Working through a nanobody's contacts with a bacteriophage protein, mutant by mutant

Target, a bacteriophage protein (the chain shown may be one domain of it): MLNLKAVTAGLATVAALISAPSAHADRVDDYVAAYGQDAICPVLDEYPTNAGILGIVNHLVDSEGFTSYSAGLVIAHSVILFCPKHVSVLRKFADTYNGTRSV

Binder, the starting nanobody: QVQLQESGGGLVQAGGSLRLSCAASAAISSFNLVGWYRQAPGKERAAAAAASSGGRTYAADSVKGRFTISRDNAKNTVYLQMNSLKPEDTAVYYCAALKFGPGMTLYWGQGTQVTVSS

Modelled complex:
């Protein structure tokens, strides 16, 4: 049980292995560094569509425990940093969700 | 709507330095990621450098050690310091910003030309 080790003393040990001194509870940045280029981008290479983006969001939410908000950030950061050929798909996705829903 | 305005581009000799500025119409701390893209003639637009709201910075391998991104929250401005410039750095440089919530929004600047002569 993860929570059995969450009693204060266990947190320091886990945090020491992963934490950077620039210190964020920014799990998004850590995930992007670990998986952005090697997992997120290859999925978008095969499925460069709104449906592909939504599929990745659903995986991050359902399997990795991200919120919908932070899952979107993982995708956006990964694309901007590692697979910029998908920027236009990401921009269109963002325009579809933000711009066309404002009436 | 957020507006981004690039400035500081121009002609510079190889080996020289240039500092790009991106003024934002909203607080730069409100963006999840800010960064710089570049597009060279005949090439696709590519990320050069970026900074997350968490403070992590990123740079493309081709510019690591030469380009540094920084922020001035008081001036709502993002900077790209470009040192040891090479002719292959010649491109239009675009400021970009990501804002999440509600929805997902990407903002782009108009671009500023950087030309590095040999």
């Amino acid at each position: 049980m993860l929570n059995l080790k969450a009693v204060t003393a266990g947190l320091a040990t886990v945090a020491a292995l992963i934490s950077a001194p620039s210190a964020h509870a920014d799990r998004v940045d850590d995930y992007v560094a670990a998986y952005g280029q090697d997992a997120i981008c290859p999925v978008l290479d095969e499925y460069p569509t709104n449906a592909g983006i939504l599929g990745i969001v659903n995986h991050l939410v359902d399997s990795e425990g991200f919120t919908s908000y932070s899952a979107g950030l993982v995708i956006a950061h990964s694309v901007i940093l590692f697979c910029p050929k998908h920027v236009s798909v990401l921009r269109k996705f963002a325009d579809t969700y933000n711009g066309t829903r404002s009436v | 709507q957020v507006q981004l305005q690039e400035s500081g581009g121009g002609l510079v000799q190889a080996g020289g330095s240039l500092r790009l500025s991106c003024a934002a119409s909203a607080a730069i701390s409100s963006f999840n990621l800010v960064g710089w893209y570049r597009q060279a003639p005949g090439k696709e637009r590519a990320a050069a450098a970026a900074a997350s709201s968490g403070g992590r910075t990123y740079a493309a391998d081709s510019v690591k050690g030469r380009f540094t991104i920084s922020r001035d929250n008081a001036k709502n401005t993002v900077y790209l310091q470009m040192n040891s410039l090479k002719p292959e750095d010649t491109a239009v440089y675009y400021c970009a910003a990501l804002k999440f919530g509600p929805g997902m929004t990407l903002y782009w600047g108009q671009g500023t030309q950087v030309t590095v002569s040999s």

Residues are numbered sequentially along each chain shown, not by an antibody scheme. The site on the target is mostly helical. It has an acidic end at Asp26, Asp29 and Asp30, a largely nonpolar stretch through Val32, Ala33, Leu73, Ala76, Ile80, Leu81 and Val87, and a few residues of mixed character, among them Tyr69, His77 and Arg91. The nanobody meets it with all three of its variable loops, CDR1, CDR2 and CDR3, and with some framework. Both the structures and the outcomes here are computed, not measured: a model builds each interface, and the effect on binding is predicted by scoring it. Each mutant is compared with the incumbent, the best design so far, and the starting nanobody is the first to hold that place.

Q: Two neighbours in CDR1 change together, N32Y and L33S. The first swaps a small amide for a large aromatic ring; the second swaps a nonpolar side chain for a small polar one. What happens?

A: The modelled interface deteriorates, and the incumbent stays. There, the binder's Asn32 hydrogen-bonds to target Tyr69 and rests against Leu73, while its Leu33 lies against His77 and Ile80. The model cannot place the new side chains reliably. Serine offers Ile80 little nonpolar surface, which may be part of the cause, but the pair does not show which edit does the harm.

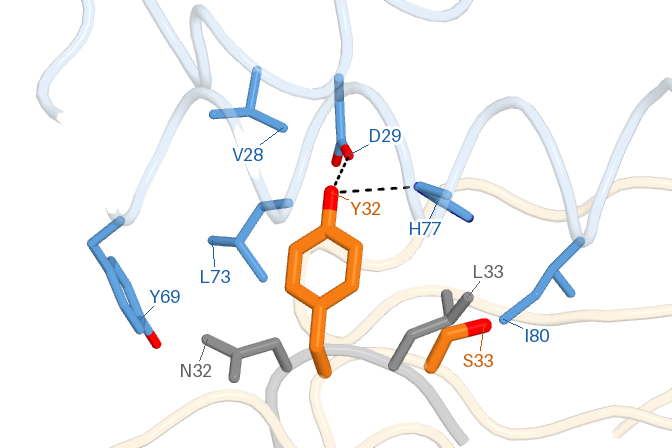
Close-up of N32Y and L33S, with the old side chains gray, the new ones orange and the target's residues, including Tyr69, Leu73, His77 and Ile80, blue. In every panel, a dashed line is a polar contact in that particular model; the text counts only contacts that most of the models share.

Q: The next mutant joins S52N in CDR2 to L98Q in CDR3. One edit exchanges a small polar residue for a larger one, the other a nonpolar residue for an amide. How does it compare?

A: It deteriorates badly, so neither edit is kept. In the incumbent, the binder's Ser52 hydrogen-bonds to target Asp29 and its Leu98 sits against Ala76. Neither replacement gets a dependable position. Putting a polar amide where leucine meets alanine probably costs something, though the share owed to S52N stays unknown.

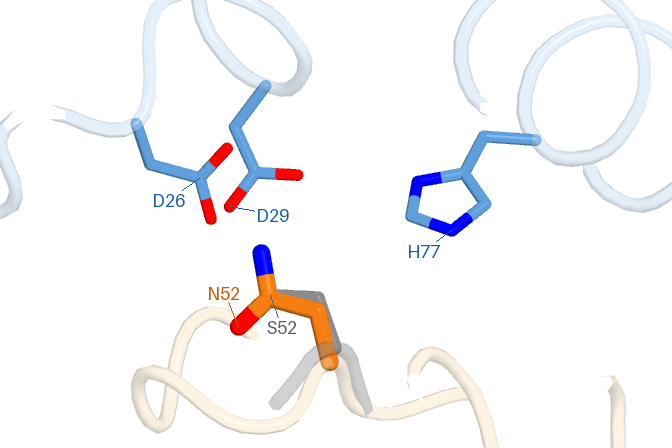
Close-up of S52N, the mutant laid onto the earlier design's pose, with target Asp26, Asp29 and His77 drawn.

Q: Now a single edit, L106N, near the end of CDR3: a nonpolar side chain gives way to a polar one of similar size. What follows?

A: The modelled interface deteriorates, and the incumbent is unchanged. The binder's Leu106 makes only slight contact with target Ile80, and Asn106 has no placement worth trusting. The likely reason is polarity, since asparagine is a poor partner for isoleucine, but so small a contact explains the loss only in part.

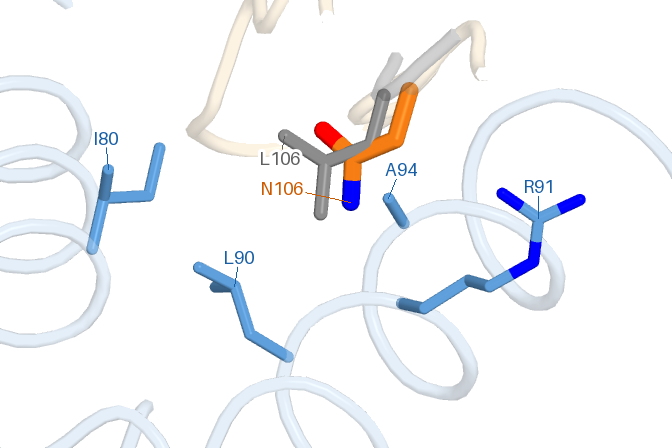
Close-up of L106N, the mutant laid onto the earlier design's pose, with target Ile80, Leu90, Arg91 and Ala94 drawn.

Q: R56H, in CDR2, replaces a long, positively charged side chain with a shorter one that is often neutral. Where does that leave the design?

A: The modelled interface holds about level. With no gain to justify a change, Arg56 stays. In the incumbent it lies against target Asp29 and forms a salt bridge with Asp30; His56 keeps the Asp29 contact and loses the salt bridge. The inference is that this salt bridge, on the rim of the acidic end, adds little to the prediction here.

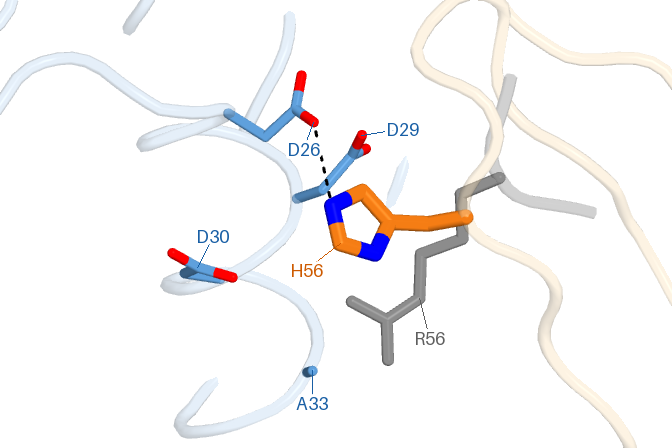
Close-up of R56H, with target Asp26, Asp29, Asp30 and Ala33 drawn.

Q: Back in CDR1, N32D is tried alone. Asparagine and aspartate are nearly the same size, but aspartate carries a negative charge. What is the effect?

A: Deterioration again, and Asn32 remains. The binder's Asn32 has its hydrogen bond to target Tyr69 and its contact with Leu73, whereas Asp32 cannot be positioned with any assurance. As the two side chains match so closely in size, the added charge is the likeliest cause, beside a nonpolar leucine that offers it nothing.

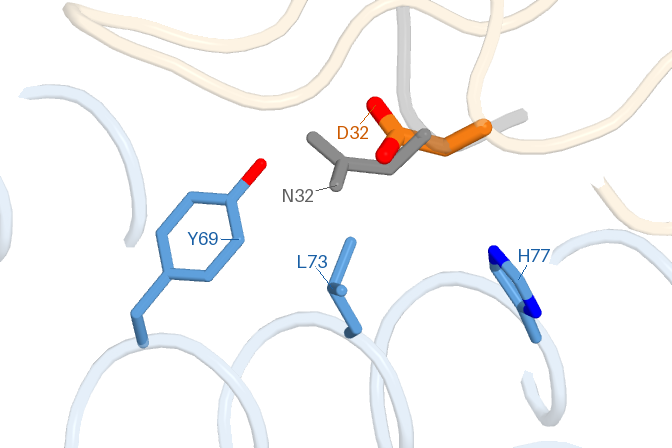
Close-up of N32D, with target Tyr69, Leu73 and His77 drawn.

Q: Two CDR3 edits come together, F100Y and L106Q. The first adds a hydroxyl to an aromatic ring; the second turns a nonpolar side chain into a polar one. Does the design gain or lose?

A: It loses: the modelled interface deteriorates and the incumbent stands. The binder's Phe100 lies against target Tyr69, Gly72 and Leu73, and Leu106 just reaches Ile80. Neither new side chain settles into a pose that can be relied on. Both edits add polarity to a mainly nonpolar area, which may be the problem, but the pair cannot divide the blame.

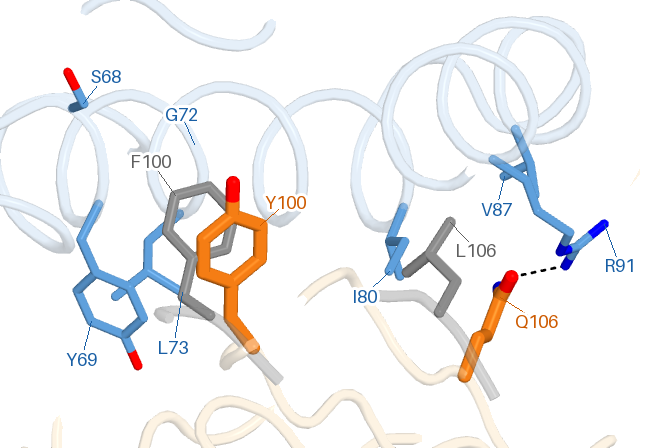
Close-up of F100Y and L106Q, with target Tyr69, Gly72, Leu73, Ile80 and Val87 among the residues drawn.

Q: F100L and M104F, both in CDR3, move an aromatic ring from one position to another: phenylalanine becomes leucine at 100, and methionine becomes phenylalanine at 104. How does the mutant fare?

A: The modelled interface deteriorates, so both edits are dropped. In the incumbent, the binder's Phe100 meets target Tyr69, Gly72 and Leu73, while Met104 meets Leu90 and Ala94. No firm pose emerges for Leu100 or Phe104. All four side chains are nonpolar, so polarity is no explanation; a poorer match of size is possible, but the contacts do not settle it.

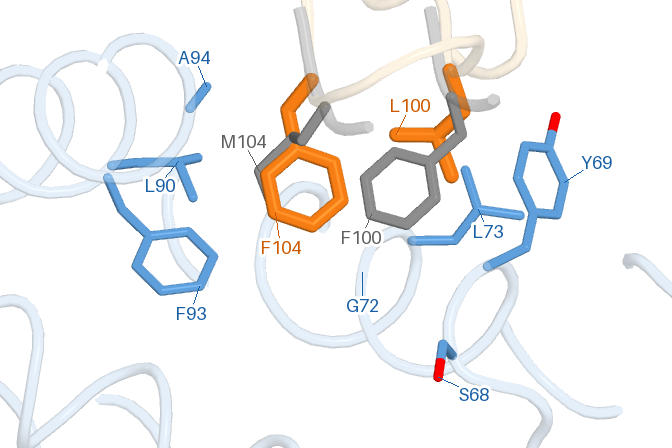
Close-up of M104F and F100L, with target Tyr69, Gly72, Leu73, Leu90 and Ala94 among the residues drawn.

Q: The same two CDR3 positions take different residues, F100E and M104L. One edit brings in a negative charge; the other keeps a nonpolar side chain. What is the result?

A: Once more the modelled interface deteriorates, and Phe100 and Met104 stay. The contacts at stake are the same: target Tyr69, Gly72 and Leu73 for the first, Leu90 and Ala94 for the second. The model gives no reliable view of either replacement. A charged glutamate in place of a phenylalanine beside leucine is the more obvious suspect, though M104L is not cleared.

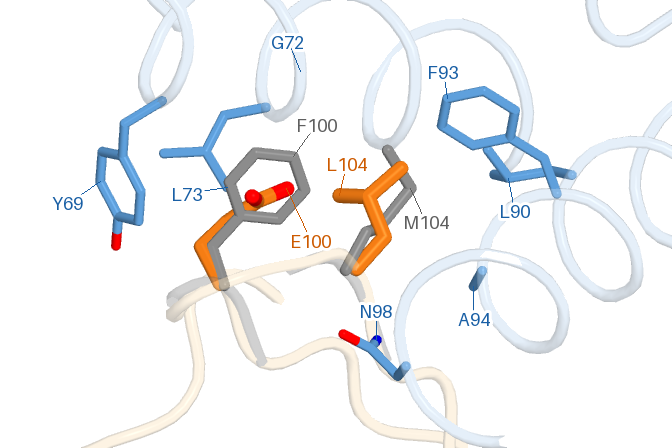
Close-up of M104L and F100E, the mutant laid onto the earlier design's pose, with target Tyr69, Gly72, Leu73, Leu90 and Ala94 among the residues drawn.

Q: L33F, a single edit in CDR1, trades one nonpolar side chain for a bulkier, aromatic one. Is the larger surface useful?

A: Not in this prediction: the modelled interface deteriorates, and Leu33 is retained. It touches target His77 and Ile80, and Phe33 finds no position the model can vouch for. Because both residues are nonpolar, the likelier difficulty is the rigid bulk of the ring.

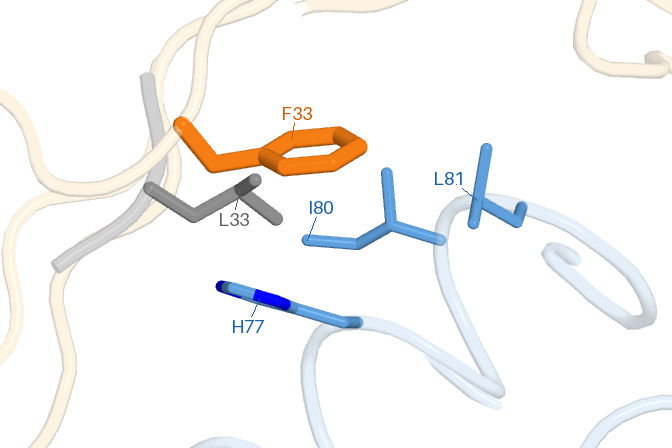
Close-up of L33F, with target His77, Ile80 and Leu81 drawn.

Q: At the same CDR1 position, L33E puts in a negatively charged side chain. What does the charge do?

A: The modelled interface deteriorates badly, more than it does with phenylalanine there, and the incumbent is untouched. Leu33's contacts with target His77 and Ile80 have no trustworthy counterpart in Glu33. The probable cause is a charge set against nonpolar Ile80, with no dependable contact to repay it.

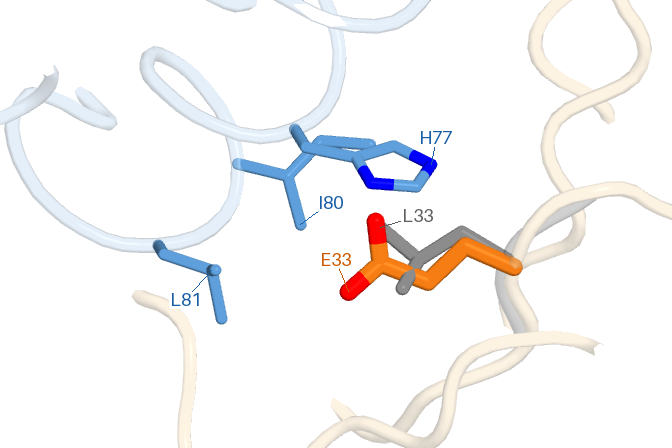
Close-up of L33E, the mutant laid onto the earlier design's pose, with target His77, Ile80 and Leu81 drawn.

Q: A50S, at the start of CDR2, is a very small edit that adds one hydroxyl. Does so little matter?

A: It does, as the modelled interface deteriorates and Ala50 is kept. The binder's Ala50 only grazes target Leu81, and Ser50 cannot be placed securely. The extra polarity near a leucine may contribute, but a contact this slight does not really account for the outcome.

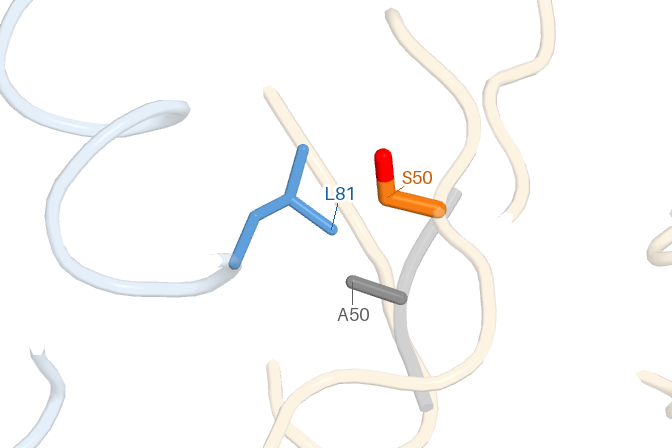
Close-up of A50S, with target Leu81 drawn.

Q: L33M in CDR1 is combined with M104F in CDR3. Leucine becomes the longer, more flexible methionine, and methionine becomes an aromatic ring. How does the pair compare?

A: The modelled interface improves, and this mutant becomes the incumbent with both edits. Met33 keeps target His77 and Ile80 and adds Leu81. Phe104 keeps Leu90, gives up Ala94, and gains Ala76, Ile80, Val87 and Arg91. More nonpolar surface in contact is the likely reason, but the credit belongs to the pair.

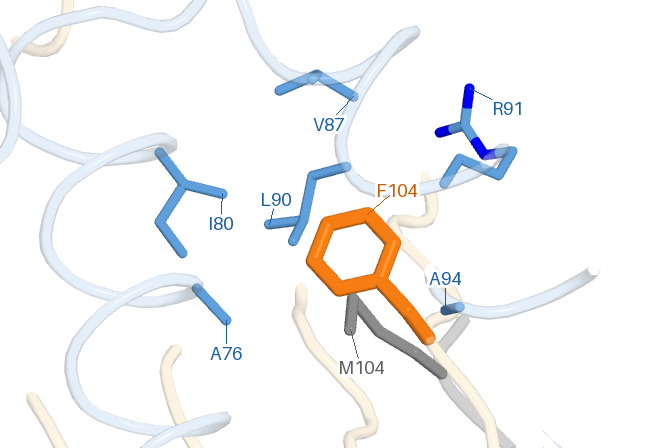
Close-up of M104F, the old binder laid onto the new pose, with target Ala76, Ile80, Val87, Leu90, Arg91 and Ala94 drawn.

Q: On the new incumbent, two CDR2 edits are made, R56H and Y58F. One removes a long charged side chain, the other a hydroxyl. What happens now?

A: The modelled interface deteriorates badly, so both are discarded. In the incumbent, the binder's Arg56 contacts target Asp29 and has its salt bridge with Asp30. Tyr58 hydrogen-bonds to the backbone of Asp29 and lies against Val32, Ala33 and Leu81. Neither new side chain is modelled with confidence. Phenylalanine cannot make tyrosine's hydrogen bond, a possible factor, but the contacts do not say how the loss divides.

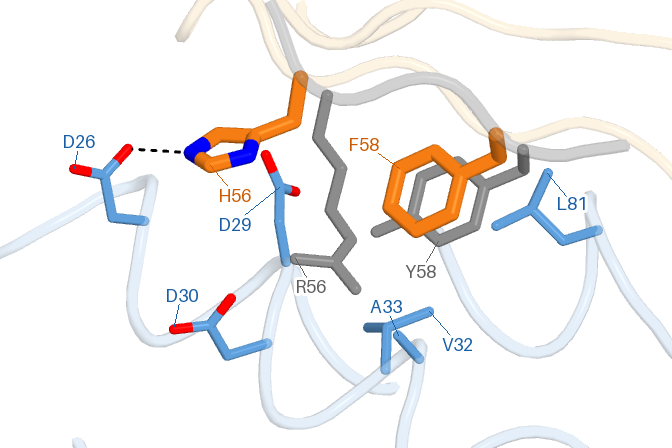
Close-up of Y58F and R56H, with target Asp29, Asp30, Val32, Ala33 and Leu81 among the residues drawn.

Q: N32R in CDR1 is paired with L106Y in CDR3: a long positive side chain replaces a small amide, and a large aromatic with a hydroxyl replaces leucine. Which way does the prediction go?

A: Sharply down; the modelled interface deteriorates badly and the incumbent holds. Its Asn32 now touches only target Leu73, and its Leu106 lies against Ile80 and Val87. Neither Arg32 nor Tyr106 has a credible placement. A positive charge next to leucine is unlikely to help, yet either edit could be responsible.

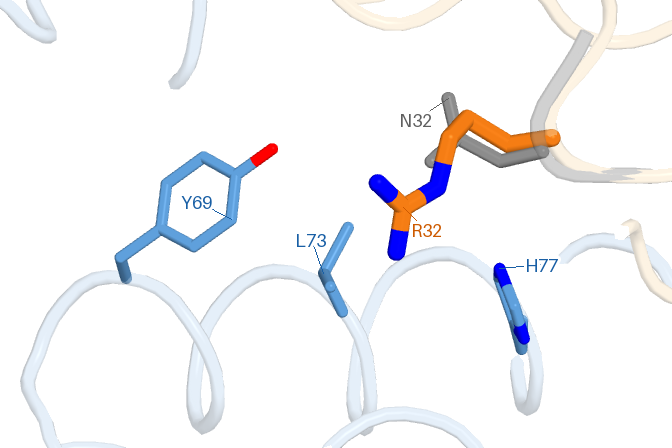
Close-up of N32R, with target Tyr69, Leu73 and His77 drawn.

Q: L106Y returns, now with G101W, also in CDR3, where the smallest residue becomes the largest. What does the mutant do?

A: It deteriorates badly too, and nothing is carried forward. The binder's Gly101 has the faintest of contacts with target Tyr69, while Leu106 has Ile80 and Val87. The model commits to no position for either newcomer. Added bulk is a reasonable suspicion, and L106Y is common to both of these heavy losses, but it is never tested alone.

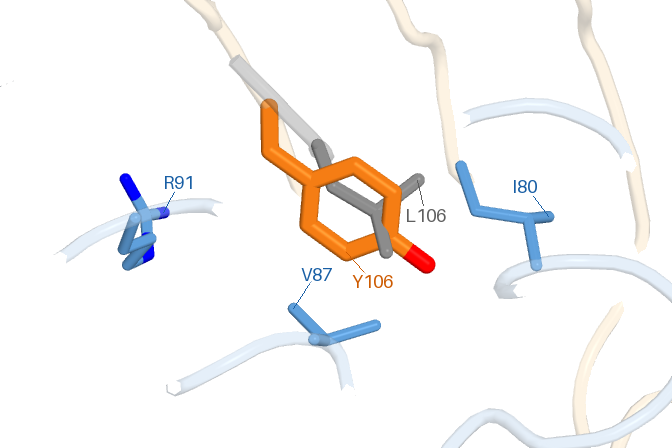
Close-up of L106Y, with target Ile80, Val87 and Arg91 drawn.

Q: L98F and F100L, both in CDR3, shift an aromatic ring two positions along the loop. How does this exchange turn out?

A: The modelled interface improves, and both edits enter the incumbent. The binder's Leu98 touched only target Ile80; Phe98 also reaches Ala76 and His77. Leu100 gives up Ala76 but keeps Tyr69, Gly72 and Leu73, along with the hydrogen bond from its own backbone to Tyr69. Elsewhere, Tyr58 loses Ala33. The larger ring at 98 plausibly outweighs these small losses, though the two edits are not separated.

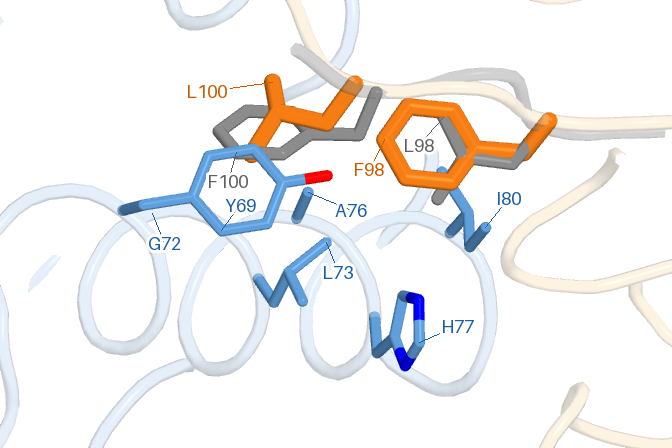
Close-up of F100L and L98F, with target Tyr69, Gly72, Leu73, Ala76, His77 and Ile80 drawn.

Q: Y58F is now made alone in CDR2, removing one hydroxyl from the ring. What is the effect on this incumbent?

A: The modelled interface improves, and Phe58 is adopted. Tyr58 had been touching target Leu81 and Phe82, with no hydrogen bond to Asp29 left to lose. Phe58 gives up Phe82, keeps Leu81 and gains Asp29, Val32 and Ala33. The binder's Asn32 also regains its hydrogen bond to Tyr69. A less polar ring probably suits Val32, Ala33 and Leu81 better.

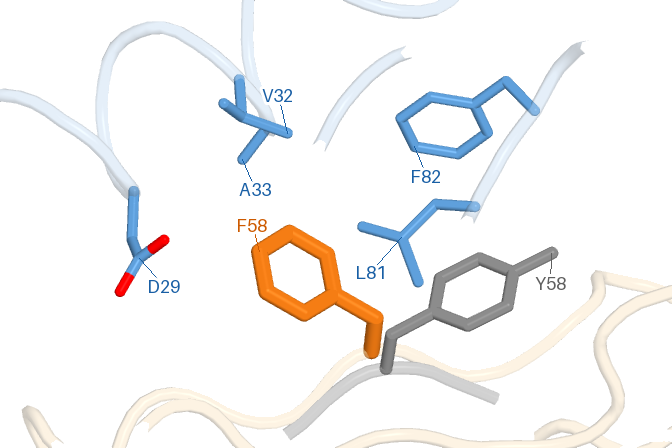
Close-up of Y58F, with target Asp29, Val32, Ala33, Leu81 and Phe82 drawn.

That last incumbent is the best design overall. It differs from the start by L33M, Y58F, L98F, F100L and M104F, and its modelled interface is a large improvement on the starting one, though the model's confidence in it is only moderate.

Best design: QVQLQESGGGLVQAGGSLRLSCAASAAISSFNMVGWYRQAPGKERAAAAAASSGGRTFAADSVKGRFTISRDNAKNTVYLQMNSLKPEDTAVYYCAAFKLGPGFTLYWGQGTQVTVSS

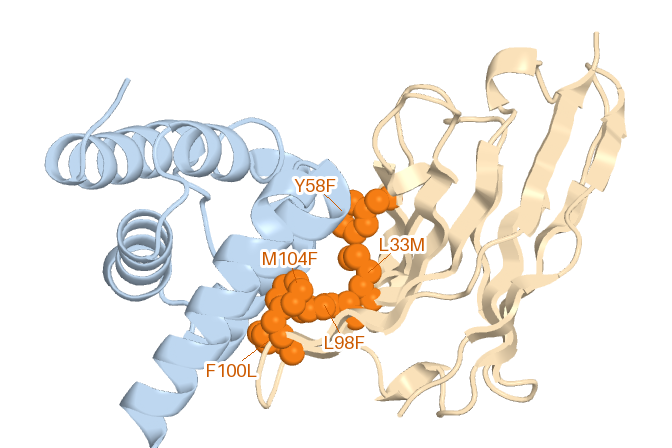
The whole final complex, with the target pale blue, the binder pale orange and the side chains that differ from the start shown as orange spheres.

What does this target want from a binder? The predictions favor nonpolar side chains of the right shape along the helical stretch from Leu73 to Arg91. In the best design, the binder's Phe104 covers the most of it, from Ala76 to Arg91, Phe98 fills in around Ala76, His77 and Ile80, and Met33 spans His77, Ile80 and Leu81. At 33, a flexible nonpolar residue is favored over a ring, a serine or, worst, a glutamate, though methionine and serine were seen only in pairs. At 100, leucine does well beside Phe98 but not in the earlier pairing with M104F alone, so its value seems to depend on its neighbours. The same holds at 58, where phenylalanine succeeds alone after failing alongside R56H.

The polar contacts are fewer. Asn32 is best left alone, as every replacement tried there accompanies a loss, and N32D does so by itself. Ser52 reaches Asp29, and Tyr37 hydrogen-bonds to the backbone of Ile80; the first was changed only once, in a pair, and the second never. Arg56 suits the acidic end, but its salt bridge looks dispensable in the one test that isolates it.

What the predictions disfavor is polarity or charge facing the nonpolar stretch, as with L33E and L106N, and probably excess bulk at 101 and 106. Leu106 and Ala50 are safest unchanged, even though their contacts are too slight at the start to explain why.